# Side-chain swaps in a nanobody against an Lrp/AsnC family transcriptional regulator

The target, an Lrp/AsnC family transcriptional regulator: MQSGNDSRMRAFILVHARPGKASGLAEQIRKIRGITAADAVTGDYDIIAVCEVADVKALGDLILDGLHRVEGIDKTSTCIVVG

The starting nanobody (numbered sequentially, not by an antibody scheme): QVQLVESGGGLVQPGGSLRLSCAASGFSIDDDNVLILGWFRQAPGQGLEAVAAIFPINGNTYYADSVKGRFTISRDNSKNTLYLQMNSLRAEDTAVYYCAALRIDDDYRYKGPWYWGQGTLVTVSS

A model of the two together, with the target as the first chain:
């Protein structure tokens, strides 16, 4: 049951991989609960992931306990969808 | 040793203002391993609510709907301090306010937990 008090937060998470660790990383990231998409990209970051979570606390937990448990992630930069 | 120390809470009338401060020690709030700096609150008998947050890497901010337009999160990296400016305060803003930081340390595969301050009480009452 989708309720009106379930205001899910959407965010784009830009992922930088450690040197030599990018292969297969998008596929691993896509398996994390809360991640709805993950794609390798060109530019300063290696992967853009999309997530949907309940709130900021859940977003933080996903970034730390989900993403940063994946070997090869160096850093992440988070953009919350506002519009 | 990581520490967060809140100050600035107190008793204020409805419509009033307060500024909360959170002095961080043991890490720099502008380090690349700091994912989120934020303010949370807990009213009596209620769960913990995220009020406002900064994502330091890109400077993006978040505000709960209940505080948008009234509260402003900010930081002063030279003082290693996070702030919450609270304007147009209402009785429902009465709560203990906690400063929090989400950090990745160099050994994040072991842990990189949320760090919490002790809290500062804000009471909005006539």
């Amino acid at each position: 049951m989708q309720s009106g008090n379930d205001s899910r937060m959407r965010a784009f998470i830009l992922v930088h991989a450690r040197p030599g660790k990018a292969s297969g990383l998008a596929e691993q990231i896509r398996k994390i609960r809360g991640i709805t998409a993950a794609d390798a990209v060109t530019g300063d970051y290696d992967i853009i992931a999309v997530c949907e979570v309940a709130d900021v606390k859940a977003l933080g937990d996903l970034i730390l306990d989900g993403l940063h448990r994946v070997e090869g992630i160096d850093k992440t930069s988070t953009c919350i969808v506002v519009g | 040793q990581v520490q967060l120390v809140e100050s600035g809470g107190g008793l204020v009338q409805p419509g009033g203002s307060l500024r909360l401060s959170c002095a961080a020690s043991g890490f720099s709030i502008d380090d690349d391993n700091v994912l989120i700096l934020g303010w949370f609150r807990q009213a009596p008998g209620q769960g913990l609510e995220a009020v406002a947050a900064i994502f330091p890497i890109n400077g993006n901010t978040y505000y709960a709907d209940s505080v948008k337009g009234r509260f402003t999160i900010s930081r002063d990296n030279s003082k290693n301090t996070l702030y919450l400016q609270m304007n147009s305060l209402r009785a429902e803003d009465t709560a203990v306010y906690y400063c929090a930081a989400l950090r990745i340390d160099d050994d994040y595969r072991y842990k990189g937990p949320w760090y919490w301050g002790q809290g500062t009480l804000v009471t909005v009452s006539s």

All structures and outcomes described here were computed from models of the binding interface, not measured.

1. The swap F55R in the binder's CDR2 made predicted binding weaker. In the starting design, F55 had rested against target L59, T78 and I80; with arginine, the complex could not be modelled reliably. That largely nonpolar patch probably suited an aromatic ring better than a charged group, which is costly to take out of water. The starting design remained the baseline.

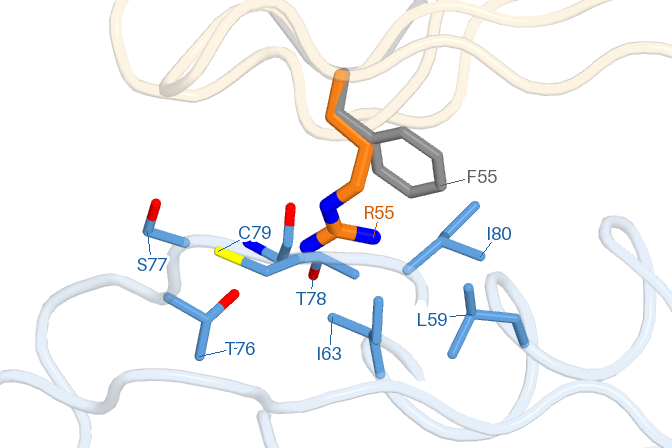
F55R laid onto the earlier design's pose, with the old side chain in gray, the new one in orange and target residues, including L59, T78 and I80, in blue. In every panel, a dashed line is a polar contact in that particular model; only those that persist from model to model count as bonds in the text.

2. With I57D in CDR2 and Y110R in CDR3, the modelled interface improved. Binder I57 had only leaned on target S77, whereas aspartate kept that contact and added a hydrogen bond, a natural pairing for a carboxylate and a serine. Position 110 made no consistent contact with the target before or after. The new bond was a plausible source of the gain, but the swaps were not tested separately. Both were carried into the new baseline.

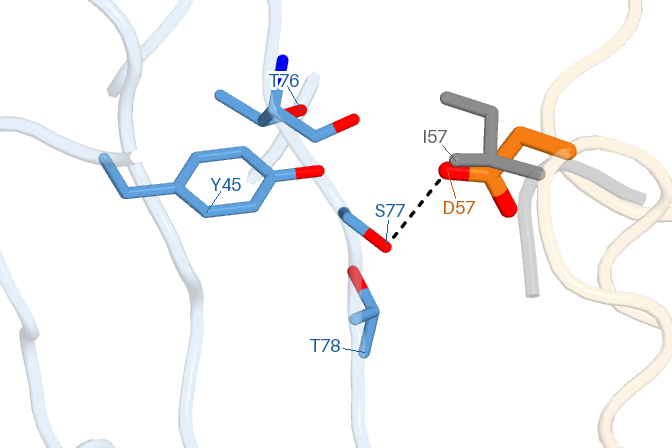
I57D beside target Y45, T76, S77 and T78.

3. W114Y, in CDR3, was strongly disfavored by the calculation. The tryptophan had lain against target K57 while hydrogen-bonding to target D61, and the tyrosine variant had no dependable placement on the target. Tyrosine is also aromatic and can donate a hydrogen bond, but its ring is smaller and its donor sits elsewhere. The site appeared to need the particular geometry of the indole.

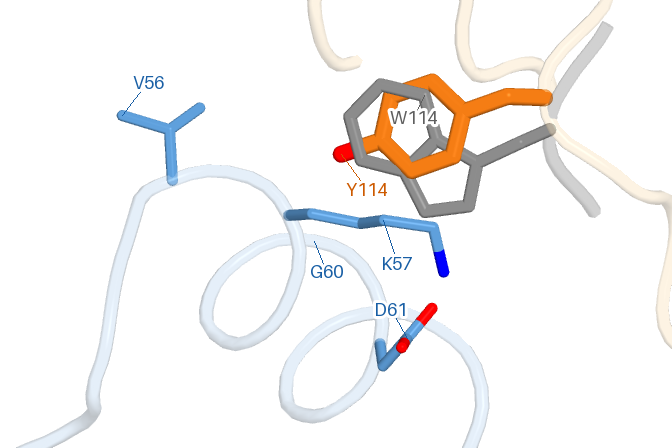
W114Y with target V56, K57, G60 and D61.

4. Combining F55N and Y62Q in CDR2 gave much lower predicted affinity. Binder F55 had covered target L59, T78 and I80, and binder Y62 had covered target M9, V56 and I80, so the rings shared a hydrophobic surface around I80. With polar amides in their place, no convincing binding arrangement emerged. Loss of that nonpolar cover was the likely cause, although the share due to each swap was unknown.

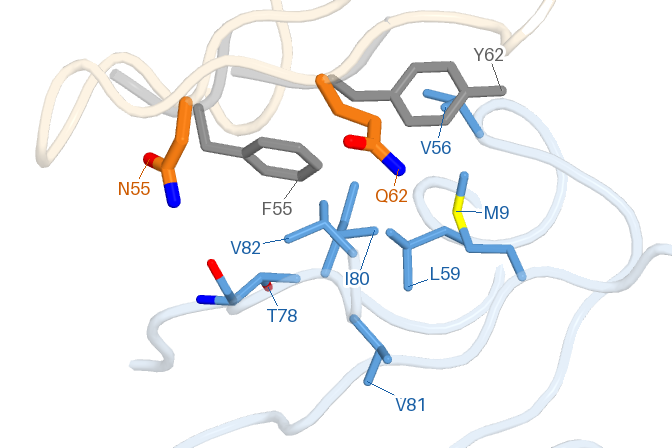
F55N and Y62Q laid onto the earlier design's pose, near target M9, V56, L59, T78 and I80.

5. The variant carrying D57F and W114F saw its modelled interface deteriorate sharply. In the baseline, binder D57 had hydrogen-bonded to target S77, and binder W114 to target D61. A phenylalanine side chain could make neither bond, which may explain the result, but the new complex was too uncertain for its contacts to be read.

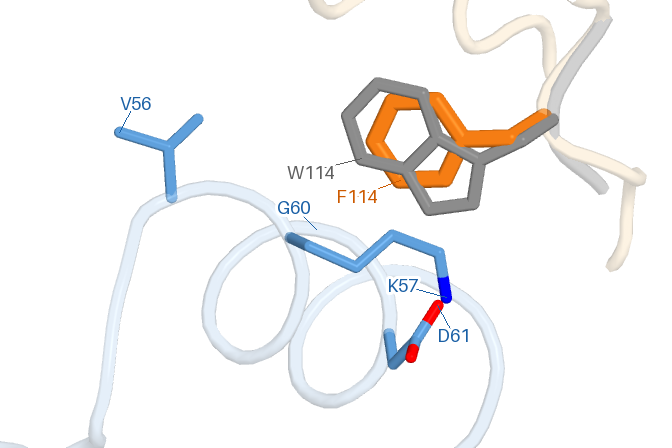
W114F laid onto the earlier design's pose, near target V56, K57, G60 and D61.

6. I104A and W114L, both in CDR3, left predicted binding far weaker. Binder I104 had touched L64 and H68 on the target's helical surface, and W114 had engaged target K57 and D61. The model could not settle on a position for this variant. Both swaps removed bulk, and leucine also lacked the indole's hydrogen-bond donor, so the loop probably lost much of its hold.

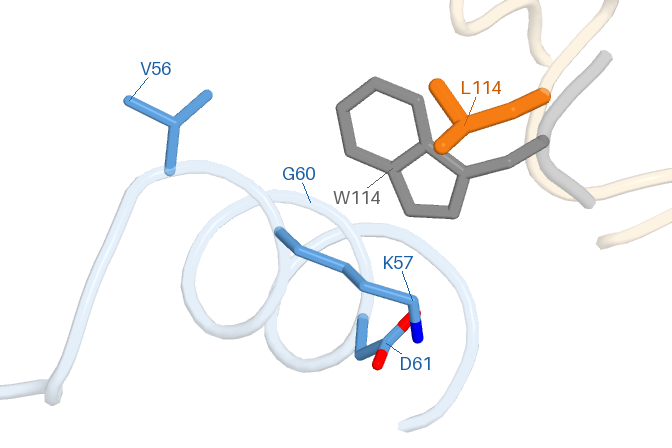
W114L beside target V56, K57, G60 and D61.

7. Pairing N58D in CDR2 with Y108D in CDR3 lowered predicted affinity greatly. Binder N58 had hydrogen-bonded to target S77 and the backbone of target T78, whereas aspartate only grazed that strand from S77 to C79. Aspartate has nearly the shape of asparagine but no amide hydrogen to donate, which may have mattered here. Binder positions 108 and 113 also lost contact with target L64, while framework F40 gained contact with target K57. Either swap could have contributed to the decline.

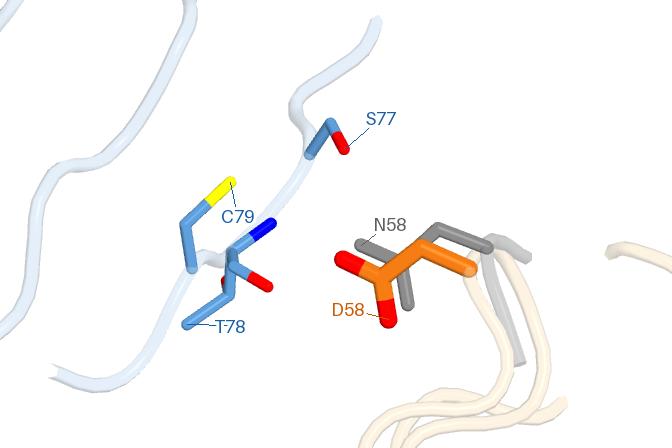
N58D next to target S77, T78 and C79.

8. F55L together with Y108F was disfavored by the calculation. Leucine still met target T78 and I80 but no longer reached L59, and binder F108 did not keep the tyrosine's contact with target L64. The changes spread: binder L35, F40 and A53 picked up target I63, K57 and V56, respectively, while binder A50 left V56. The hydrogen bonds from binder N58 to target S77 and from binder N60 to the target T78 backbone also disappeared. Even these conservative swaps seemed to alter how the nanobody sat.

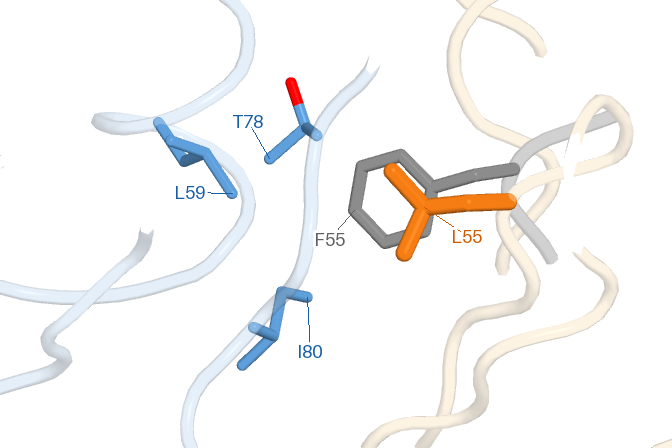
F55L against target L59, T78 and I80.

9. After Y62R in CDR2 and R103K in CDR3, the modelled interface deteriorated severely, and no trustworthy bound arrangement was found. Binder Y62 had lain across target M9, V56 and I80, whereas R103 had merely brushed target L64. Putting a charge on the hydrophobic patch was a likelier cause than exchanging basic residues at the margin, though this variant could not separate them.

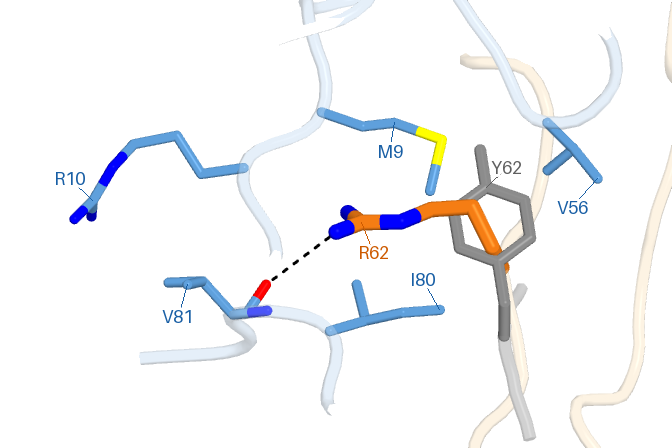
Y62R among target M9, R10, V56, I80 and V81.

10. N58S on its own weakened predicted binding. Serine preserved the hydrogen bond to the backbone of target T78 but lost the one to target S77, and the neighboring binder D57 lost its bond to S77 as well. The shorter side chain was apparently unable to support the same polar network along the strand.

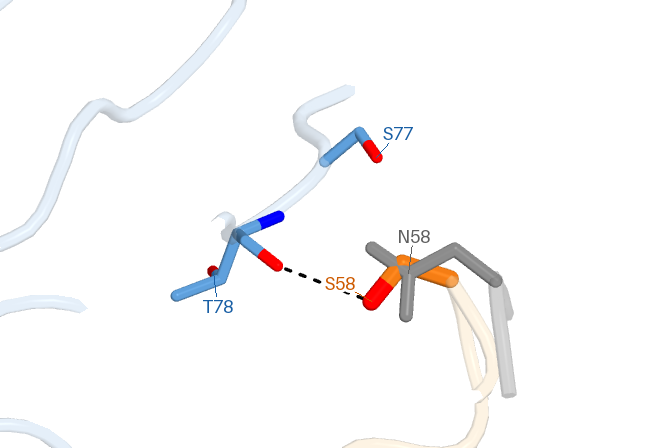
N58S beside target S77 and T78.

11. P113G, in CDR3, made predicted binding much stronger. The contacts did not explain this: proline had sat against target L64, which glycine hardly reached. Binder Y108 also lost its contact with L64, and binder N60 its hydrogen bond to the target T78 backbone. Proline restricts the backbone and glycine frees it, so one possibility is that the loop settled more comfortably around the adjacent W114. The swap joined I57D and Y110R in the baseline.

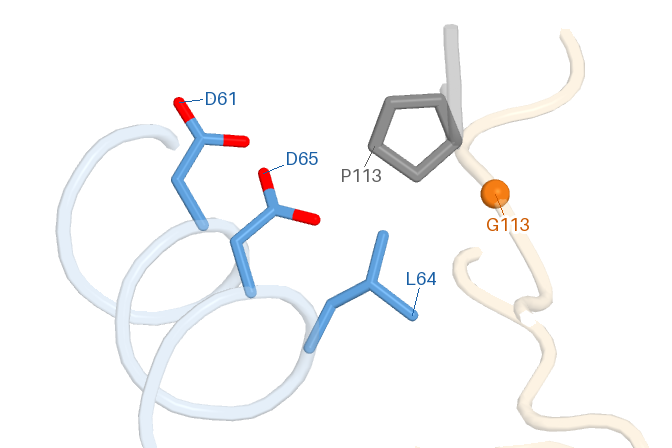
P113G near target D61, L64 and D65.

12. With L35R in CDR1, predicted affinity was essentially unchanged. Leucine had made only glancing contact with target I63, H68 and T76, while arginine hydrogen-bonded to H68 and T76, including the T76 backbone. Elsewhere, binder I104 gained target I63, and binder Y62 lost target I80. That loss, or the cost of immobilizing a long charged side chain, may have offset the new bonds. The baseline kept L35.

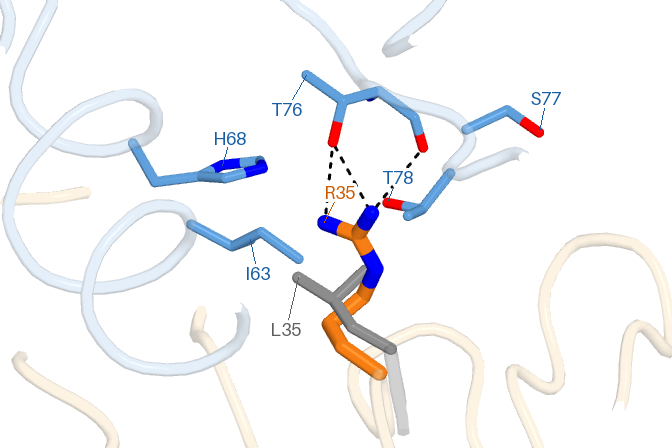
L35R with target I63, H68, T76, S77 and T78.

13. The CDR3 swap I104H was neither favored nor disfavored by the calculation. Histidine only skimmed target L64 and H68, where isoleucine had fitted closely. Binder L35 gained contact with L64 and binder N60 regained its bond to the target T78 backbone, while binder D57 lost its bond to target S77 and W114 its contact with target G60. The gains and losses seemed to cancel, and the swap was not carried forward.

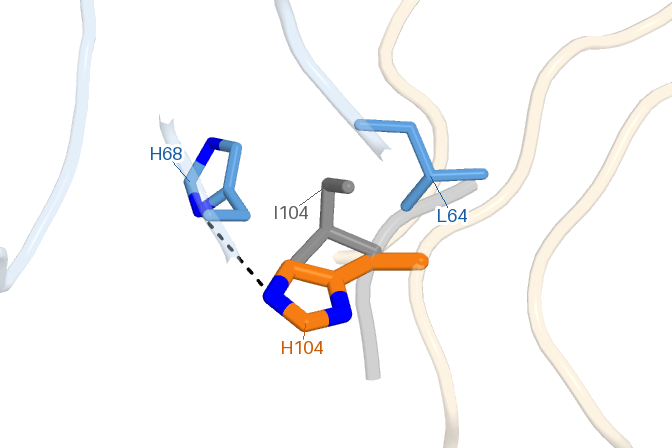
I104H beside target L64 and H68.

14. L102Y and W114Y, made together in CDR3, gave far lower predicted affinity. Binder L102 had sat over target G60 and L64, and W114 had engaged target K57, G60 and D61. The variant could not be placed with any assurance. W114Y alone had already been very damaging on an earlier baseline, so this result said little about tyrosine at position 102.

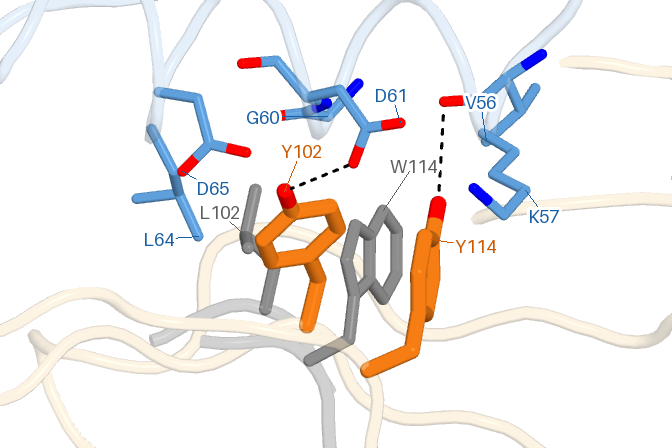
L102Y and W114Y with target K57, G60, D61 and L64.

15. When L102F was made alone, the modelled interface deteriorated. Phenylalanine kept the contacts with target G60 and L64 and added I63, and binder W114 gained target V56, so lost contacts could not account for the result. Target G60 has no side chain and lets a partner come close to the helix. A rigid ring may have fitted that space less comfortably than leucine, despite touching more of the target.

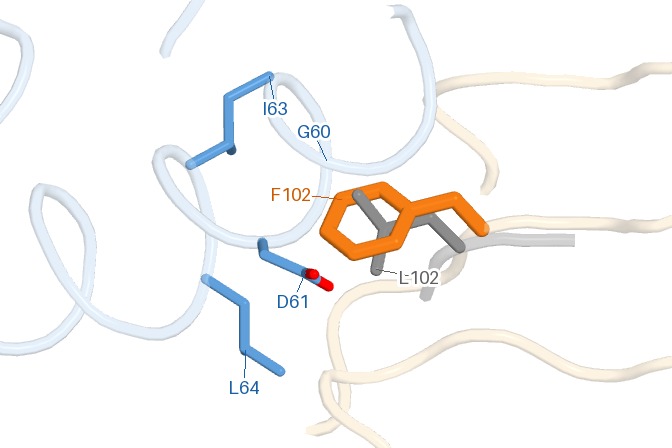
L102F against target G60, D61, I63 and L64.

16. The combination of L102I and G113A produced weaker predicted binding. Isoleucine met target G60 and L64 as leucine had, and alanine, like glycine, scarcely reached L64. The visible loss lay elsewhere, between binder I36 and target V56. Branching closer to the backbone at 102 or reduced flexibility at 113 might have shifted the fit, but their effects could not be told apart.

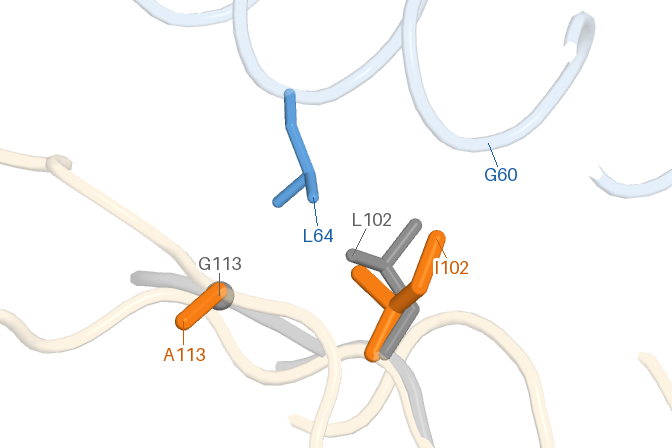
L102I and G113A near target G60 and L64.

17. N58Q left the modelled interface about as good as the baseline's. Glutamine kept the hydrogen bond to target S77 and traded the bond to the T78 backbone for contact with target C79. Set beside the serine variant, this suggested that a neutral amide able to reach S77 mattered more than its exact length. The baseline retained N58.

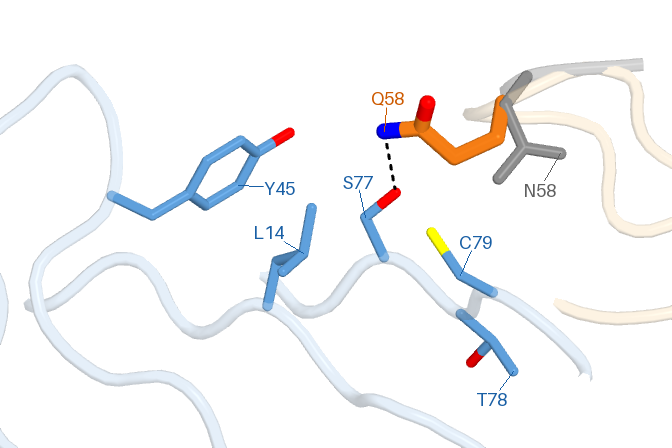
N58Q among target L14, Y45, S77, T78 and C79.

18. I36G in CDR1, combined with D57L in CDR2, was heavily disfavored by the calculation. Glycine gave up the isoleucine's nonpolar contact with target V56, and leucine stayed against target S77 without the aspartate's hydrogen bond. Glycine may also have loosened the nanobody's local structure, but neither swap was tested alone.

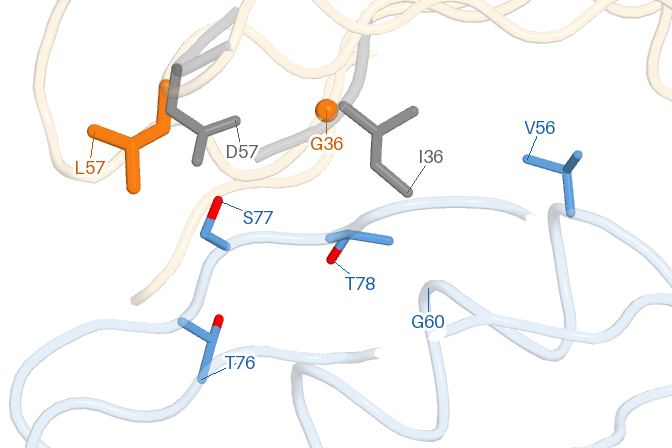
I36G and D57L with target V56, G60, T76, S77 and T78.

The best design overall was variant 11, carrying I57D, Y110R and P113G: QVQLVESGGGLVQPGGSLRLSCAASGFSIDDDNVLILGWFRQAPGQGLEAVAAIFPDNGNTYYADSVKGRFTISRDNSKNTLYLQMNSLRAEDTAVYYCAALRIDDDYRRKGGWYWGQGTLVTVSS

Its predicted binding was much stronger than that of the starting design, and its interface was modelled with moderate confidence.

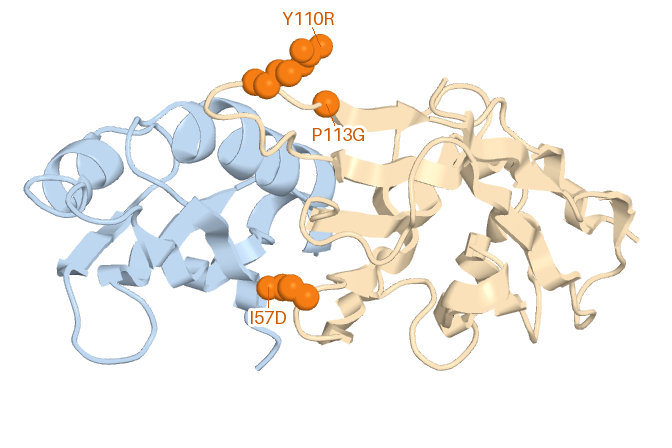
The whole final complex, with the target in pale blue, the binder in pale orange and the side chains that differ from the start as orange spheres.

Taken together, the predictions favored a binder that covered the target's nonpolar surface and hydrogen-bonded along the neighboring strand. In CDR2, that meant aromatic F55 and Y62 over target M9, V56, L59, T78 and I80. Facing target S77, they favored a neutral amide at binder position 58 and aspartate at 57, although the aspartate's gain was seen only together with Y110R. On the helical surface, they favored binder W114 against target K57, G60 and D61, binder L102 over target G60 and L64, and glycine over proline at binder position 113. Binder I36 and A50 added contact with target V56, and binder W116 with target K57, while positions 35 and 104 tolerated arginine and histidine, respectively, without benefit.

The calculation disfavored every variant that replaced binder F55, Y62, L102 or W114, even with a similar residue, though many of these carried a second swap. It also disfavored serine at 58 and the paired swaps that put aspartate there or removed the side chain of I36. Extra contacts alone did not ensure higher predicted affinity: side-chain shape and backbone freedom appeared to matter at least as much.